The starting design is a 115-residue nanobody modelled against protein translation factor Sui1. Structures and changes in binding are all predicted rather than measured.

Target sequence: MSAIQNFNTVDPFADTGDDDAQPLNNIHIRIQQRNGRKTLTTVQGLPREFDQKRILRALKKDFACNGTIVKDDDLGEVIQLQGDQRIKVMEFLTQQLGLQKKNIKIHGF

Starting nanobody: QLQLVESGGGLVQAGGSMRLSCAASRNLPIIIYGWHRQAPGKQRELVAKIEGDITDYADSVKGRFTISRDNTKNTVYLQMNSLKVEDTAVYYCAAKAKFVKGGYWGQGTQVTVSS

Computed backbone of the complex, before any changes:
């Protein structure tokens, strides 16, 4: 029997109101080209319990690349990284964030 | 996905000692470990937390309880000395990982202090 996920979106050390529970979604790692030149890697669908700004900072440092977060009305916050970082992102998400590969979709292979 | 597994609870006489352990299922960067407890009919309360080298305790346990962590084993401990009947509760391990806004909870372990 698989156990129910025990993650709780409530910060056990917070003094104030807590974030709402976030349903699990698939995380999409995509590649795109800007005007036929440089490559971007995008990361979409990170659960809301994750701190996207802190993650972006770590990704830029570890991958030695530029990056930013863009807000999309439909997709929420999307991380953009310079270059083809798809494999490195997958490794970071699984090793540093504990996300399961089954919930991560890498596109463009 | 991180799981926290508590161990070490049980029955102990007042004045006695007990050590709780909480092992994290994965080697994730955790910034805060803590222990909460919930006594029958009461709200869950923070008992102790550790962030880096900084520890903090509820007034009711200061001087009697000690929180510590072993990063090589991904484990946090709660040493409970001079136990009192009012320390009877379900004790929950909690952790806040570096890259999350929320946190993780264990399933809890019962500590019963008899007079």
């Amino acid at each position: 029997m698989s156990a129910i996920q025990n993650f709780n979106t409530v910060d056990p050390f917070a003094d104030t109101g807590d974030d709402d529970a976030q349903p699990l979604n698939n995380i999409h790692i995509r590649i795109q080209q800007r005007n036929g030149r440089k490559t971007l890697t995008t990361v979409q669908g990170l659960p809301r319990e994750f701190d996207q700004k802190r993650i972006l900072r770590a990704l830029k440092k570890d991958f030695a690349c530029n990056g930013t977060i863009v807000k999309d009305d439909d997709l929420g916050e999307v991380i953009q990284l310079q270059g083809d970082q798809r494999i490195k992102v997958m490794e970071f998400l699984t090793q540093q964030l504990g996300l399961q590969k089954k919930n991560i979709k890498i596109h463009g292979f | 996905q991180l799981q926290l597994v508590e161990s070490g609870g049980g029955l102990v006489q007042a004045g006695g000692s007990m050590r709780l352990s909480c092992a994290a299922s994965r080697n994730l960067p955790i910034i805060i470990y803590g222990w909460h407890r919930q006594a029958p009919g009461k709200q869950r309360e923070l008992v102790a937390k550790i962030e880096g080298d900084i520890t903090d305790y509820a007034d009711s346990v200061k001087g009697r309880f000690t929180i510590s962590r072993d990063n090589t084993k991904n484990t946090v401990y709660l040493q409970m000395n001079s136990l009192k009947v009012e320390d009877t509760a379900v004790y929950y391990c909690a952790a806040k990982a570096k890259f999350v806004k929320g946190g993780y909870w264990g399933q809890g372990t019962q500590v019963t202090v008899s007079s």

Residues are numbered sequentially along each chain, not by an antibody scheme, and every mutation is in the binder. In CDR3, Phe99 lies against the target's helical residues Arg54, Ile55, Ala58, Phe92, Gln96 and Leu97, while the backbones of binder Phe99 and Lys101 hydrogen-bond to those of target Asp51 and Glu49. CDR1 rests near target Gln96 and Gly98. Residues from the framework and all three CDRs gather around a target loop carrying Pro12 and Phe13. This design is the current lead until a mutant outranks it.

In the mutant combining Ala95 to Phe with Tyr104 to Trp, predicted recognition of the target is poorer than in the current lead. Ala95 originally grazes target Pro12 and Phe13, and Tyr104 leans on target Phe7. The mutant cannot be placed reliably. Crowding by the larger side chains is plausible, but neither mutation is tested alone.

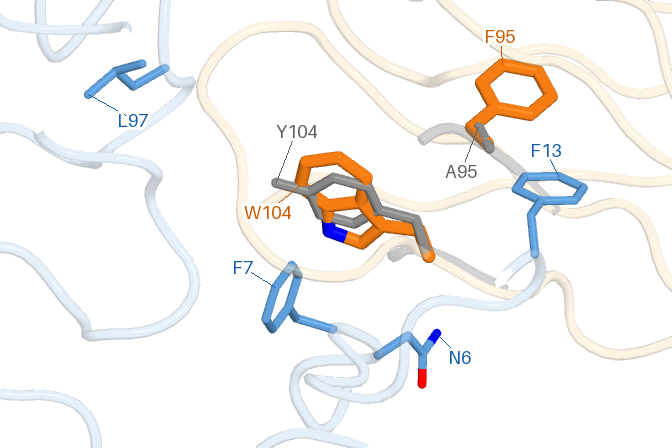
Ala95 to Phe and Tyr104 to Trp near target Phe7 and Phe13, with old side chains gray, new ones orange and target residues blue. Dashes in these pictures mark polar contacts in a single prediction; the discussion ignores those that don't recur across predictions.

Computed binding after Asn27 to Arg and Ile31 to Leu is about the same. In CDR1, Asn27 only brushes target Gln95, and Arg27 finds no lasting partner. Position 31 has no stable target contact with either side chain, so there seems little to gain or lose. Neither mutation is kept.

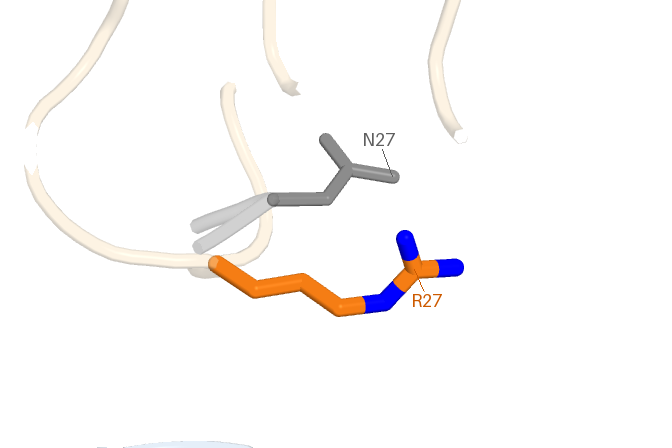
Asn27 to Arg, with no target residue close enough to show.

With Ala95 to Asp and Tyr104 to Phe, modelled binding suffers. No dependable pose emerges. Phenylalanine preserves the ring that meets target Phe7, but aspartate could bring a charge beside the nonpolar target Pro12 and Phe13. Both replacements of Ala95 are consistent with a need for something small and neutral, though each comes with a change at binder position 104.

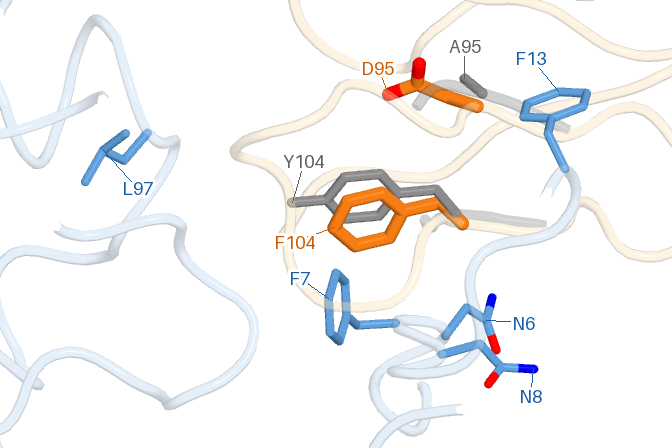
Ala95 to Asp and Tyr104 to Phe, with target Phe7, Asn8 and Phe13.

Changing Gly34 to Val and Phe99 to Ile decreases the binder's predicted affinity. Gly34 in CDR1 lies just within reach of target Phe13, while Phe99 spreads its ring across the target's helices. The mutant's placement is uncertain. Valine may intrude where glycine leaves room, or isoleucine may cover the helical patch less well.

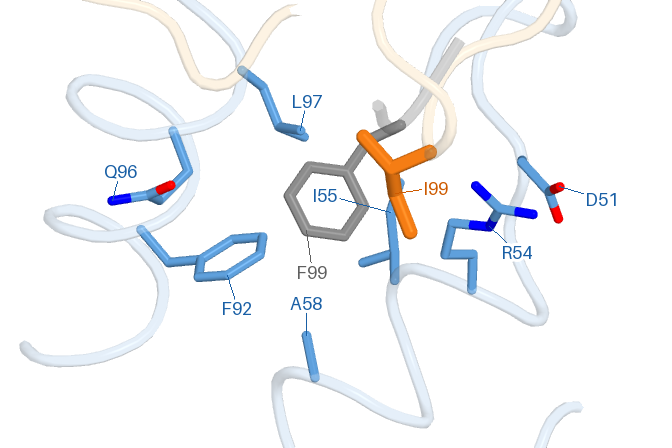
Phe99 to Ile among target Arg54, Ile55, Phe92 and Leu97.

The calculations indicate that Phe99 to Tyr is roughly neutral toward complex formation. Tyrosine meets the same helical residues and retains the backbone hydrogen bond to target Asp51. The shared aromatic ring appears to do the work, with the hydroxyl tolerated but adding nothing evident. The current lead keeps phenylalanine.

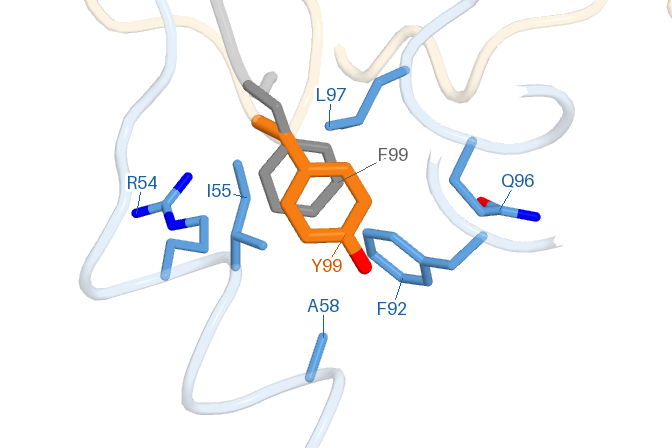
Phe99 to Tyr beside target Ile55, Ala58, Phe92 and Leu97.

With Tyr33 to Val in place, the binder's hold is expected to stay much as it is. This CDR1 tyrosine only skims target Phe13, and valine makes no consistent contact. Losing so marginal a touch apparently costs little, and the mutation is not carried forward.

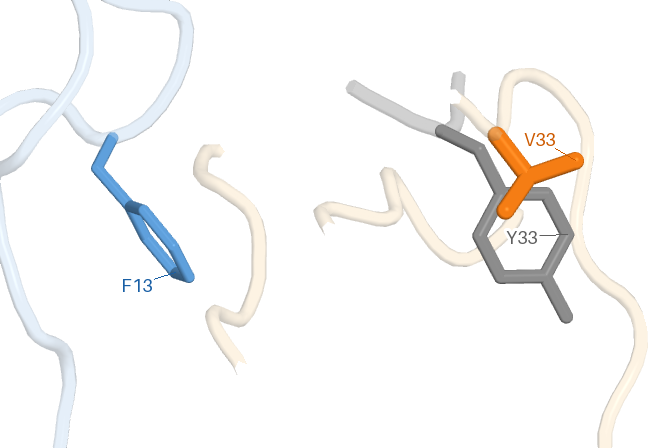
Tyr33 to Val near target Phe13.

In the mutant carrying Lys49 to Arg and Phe99 to Val, computed recognition is poorer than in the current lead. Lys49 in CDR2 normally rests on target Phe13, so both main contact areas are altered at once, and no trustworthy pose results. Valine probably cannot span the helical patch as a ring does, although the arginine may also contribute.

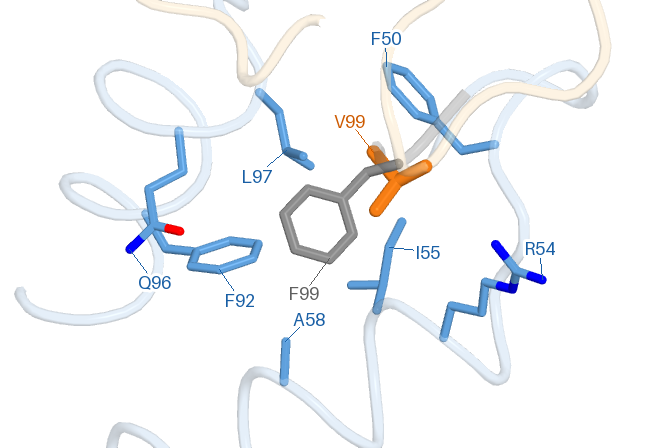
Phe99 to Val, with target Phe50, Ile55, Phe92 and Leu97.

Predicted binding after Arg26 to Tyr and Lys101 to Gln is weaker. In the current lead, Arg26 hydrogen-bonds to the backbone of target Thr94 and Gly98, and Lys101 lies along target Glu49, Phe50 and Asp51. The new contacts cannot be assigned with confidence. Removing a positive charge beside those acidic residues is one possible cost.

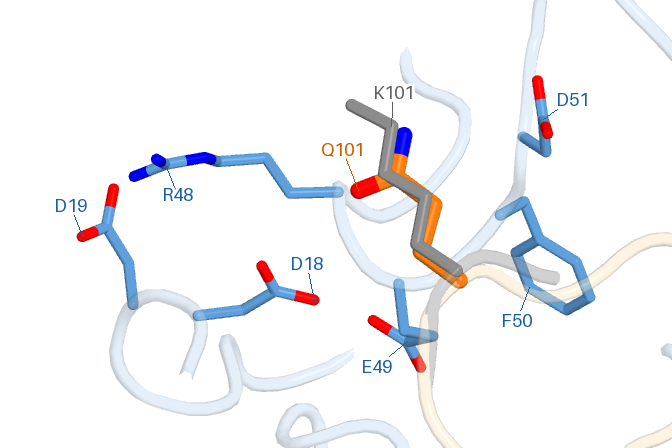
Lys101 to Gln near target Glu49, Phe50 and Asp51.

With Gly103 to Ala, modelled binding improves, and this mutant becomes the current lead. The glycine's backbone hydrogen bond to target Asn8 disappears, and alanine has no stable contact of its own. The binder shifts, so that Val100 touches target Glu49 and Tyr104 hydrogen-bonds to it. Meanwhile binder Ile32 leaves target Phe13, and binder Arg26 and His36 lose their bonds to the backbone of target Thr94 and Pro12, respectively. Alanine may help by restricting CDR3's flexibility, but the contacts alone do not explain the gain.

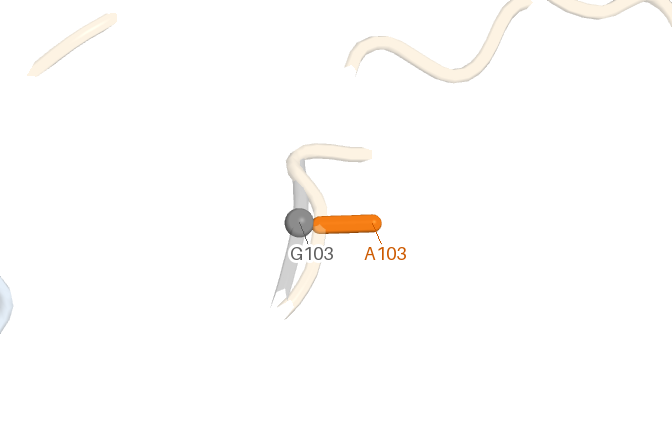
Gly103 to Ala, with no target residue near enough to draw.

Changing Pro29 to Asn and Phe99 to Pro sharply decreases predicted affinity. Pro29 in CDR1 sits against target Gln96 in the current lead, whereas the mutant has no reliable placement. Proline at binder position 99 lacks both an aromatic ring and a backbone NH, so it could disrupt the helical packing and the pairing with target Asp51 together.

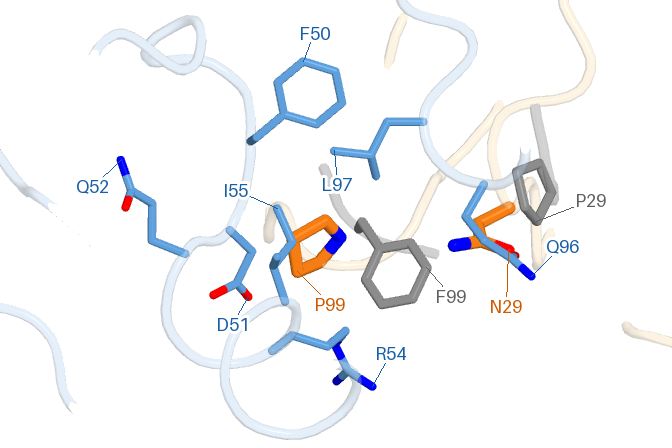
Pro29 to Asn and Phe99 to Pro, with target Asp51, Ile55 and Gln96.

The calculations find Pro29 to Gln with Phe99 to Trp about neutral toward complex formation. In a shifted pose, Gln29 hydrogen-bonds to target Gln96 in place of proline's packing. Trp99 retains the backbone bond and helical contacts, and also reaches target Phe50 and Gln96. The patch seems to accept a larger ring, but extra contacts need not mean a better design, and the current lead stands.

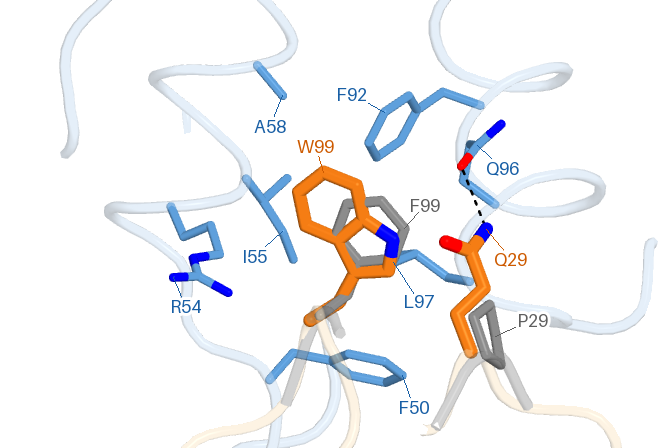
Pro29 to Gln and Phe99 to Trp, with target Phe50, Phe92 and Gln96.

When Pro29 to Glu and Phe99 to Leu are present, the binder's hold is expected to loosen greatly. No clear pose shows what becomes of the contacts with target Gln96 and the helical patch. Leucine is hydrophobic but not flat, which suggests that shape matters at binder position 99, though the glutamate may share the blame.

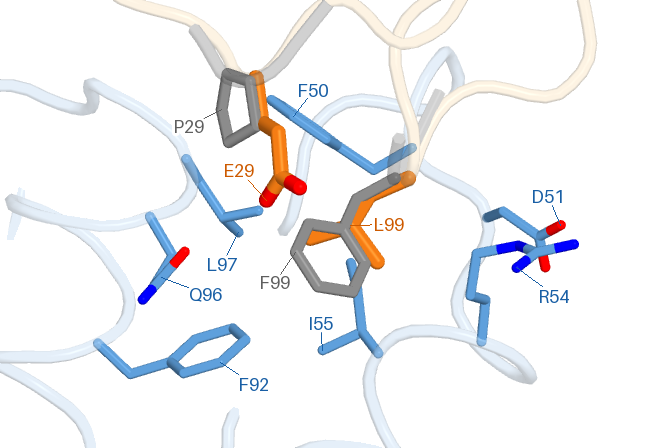
Pro29 to Glu and Phe99 to Leu, with target Ile55, Phe92 and Gln96.

In the Arg26 to Glu mutant, predicted recognition is about equal to that of the current lead, which is retained. By now Arg26 only grazes target Gly98 and Leu99, and glutamate just brushes target Gly98 in a different pose. Tolerance of a reversed charge suggests that charge at this position matters little.

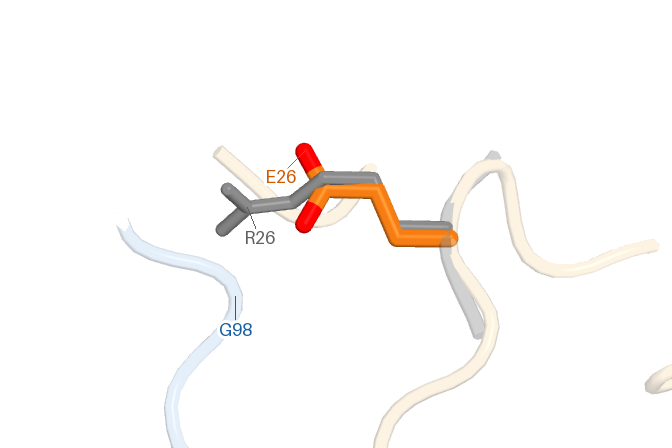
Arg26 to Glu beside target Gly98.

Computed binding after Lys98 to Tyr and Lys101 to Asn is weaker. In the current lead, the backbone of binder Lys98 hydrogen-bonds to target Arg54, while Lys101 pairs with the backbone of target Glu49 and rests on target Phe50 and Asp51. The mutant's contacts are unresolved. Losing both positive charges near this acidic loop may be the cost, in keeping with the earlier mutant lacking Lys101.

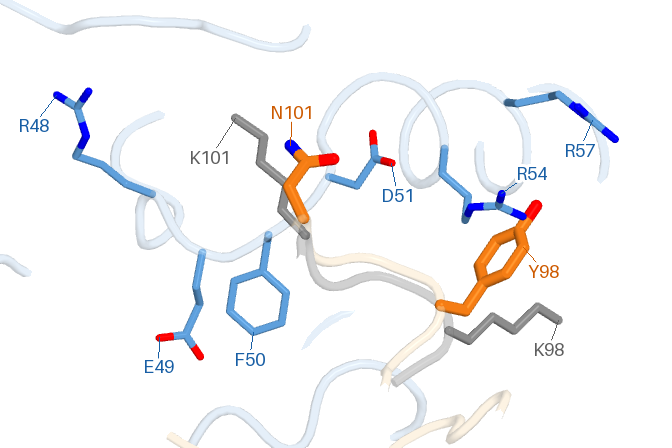
Lys98 to Tyr and Lys101 to Asn, with target Glu49, Asp51 and Arg54.

With Leu28 to Val and Val100 to Tyr, modelled binding improves greatly, and both mutations join the current lead. Val28 touches target Leu97 just as leucine does. Tyr100 preserves the packing against target Glu49 and Phe50 and adds a hydrogen bond to the backbone of target Leu97. As the pose shifts, binder Phe99 regains target Gln96 and binder Tyr104 loses its bond to target Glu49. Tyrosine's reach and hydroxyl offer a plausible explanation, but the two mutations are not separated.

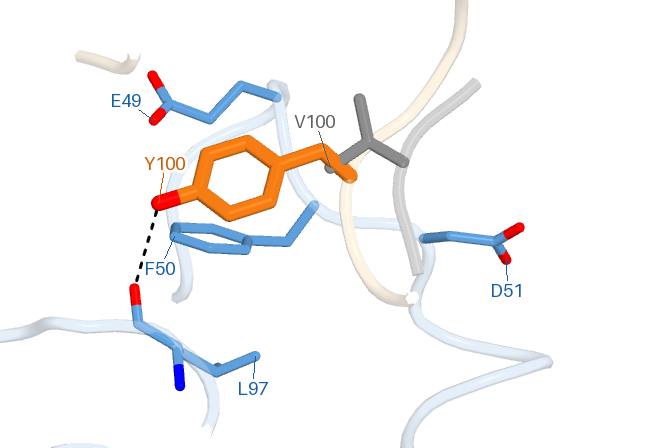
Val100 to Tyr among target Glu49, Phe50, Asp51 and Leu97.

Changing Lys96 to Phe and Lys98 to Asp sharply decreases predicted affinity. Binder position 96 has no persistent contact before or after. In a shifted pose, Asp98 forms a salt bridge with target Arg54 in place of the lysine's backbone hydrogen bond. That looks attractive, so the contacts do not explain the loss. A less positive CDR3 may suit the target's acidic loops poorly.

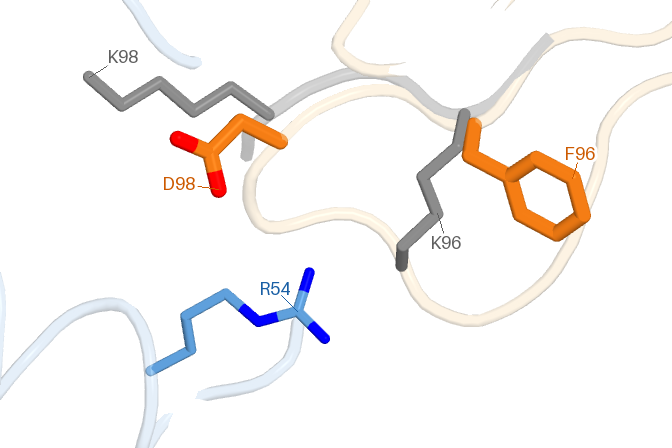
Lys96 to Phe and Lys98 to Asp, with target Arg54.

The calculations indicate that Phe99 to Val strongly disfavors complex formation. Here the mutation stands alone, so the loss belongs to this position. Phenylalanine reaches across the target from Arg54, Ile55 and Ala58 to Phe92, Gln96 and Leu97, while the valine mutant yields no dependable pose. A short, branched side chain probably leaves much of that surface uncovered.

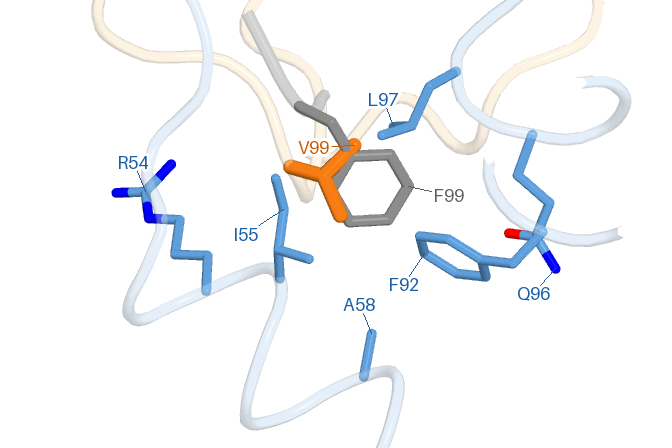
Phe99 to Val among target Ile55, Ala58, Phe92 and Leu97.

With Arg26 to Pro and Asn27 to Asp present, the binder's hold is expected to tighten, and both mutations are kept. Arg26 only skims several target residues, whereas Pro26 settles against target Gly98. Asp27, like asparagine, merely brushes target Gln95. Elsewhere, binder Lys96 gains a hydrogen bond to the backbone of target Pro12, and binder Tyr104 meets target Gly17. Proline may steady CDR1, though the credit belongs to the pair.

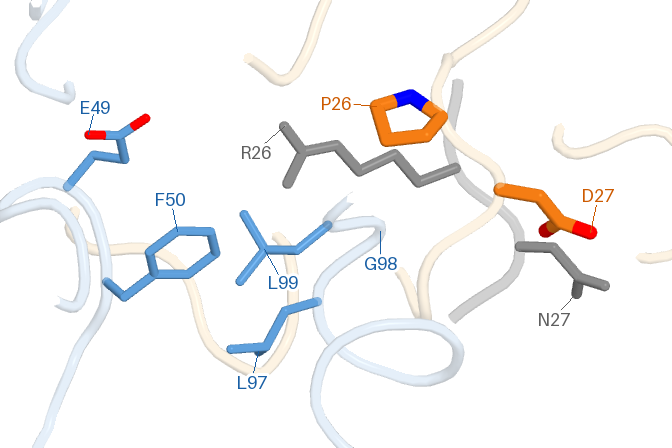
Arg26 to Pro and Asn27 to Asp, with target Leu97, Gly98 and Leu99.

The best design overall carries Arg26 to Pro, Asn27 to Asp, Leu28 to Val, Val100 to Tyr and Gly103 to Ala. Its predicted binding is far better than that of the start, and its interface is modelled with confidence.

Final nanobody: QLQLVESGGGLVQAGGSMRLSCAASPDVPIIIYGWHRQAPGKQRELVAKIEGDITDYADSVKGRFTISRDNTKNTVYLQMNSLKVEDTAVYYCAAKAKFYKGAYWGQGTQVTVSS

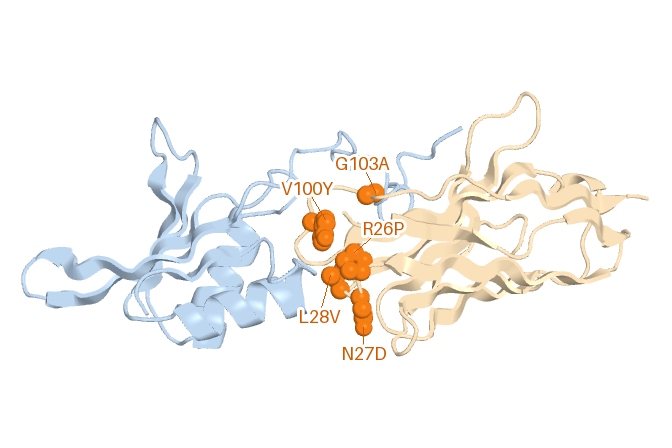
The whole final complex, with the target pale blue, the binder pale orange and side chains that differ from the start as orange spheres.

Against this target, the predictions favor an aromatic ring at binder position 99 to cover the helical patch, with Phe, Tyr and apparently Trp all serving. Next to it they favor Tyr100, tested together with Val28, bridging target Glu49 and Phe50 to the backbone of target Leu97. The best design keeps CDR3's backbone pairing with target Glu49 and Asp51, along with binder Lys96, Lys98 and Lys101. Alanine is preferred to glycine at binder position 103. In the final model it bonds to the backbone of target Asp15 and Gly17, and joins binder residues including Ile32, His36, Leu46 and Trp105 around target Phe13. In CDR1, compact Pro26, Val28 and Pro29 lie along target Gln96 to Gly98, with Asp27 at the margin.

The predictions argue most clearly against a non-aromatic residue at binder position 99. On the weaker evidence of paired mutations, they also discourage removing the CDR3 lysines or giving binder position 95 bulk or negative charge.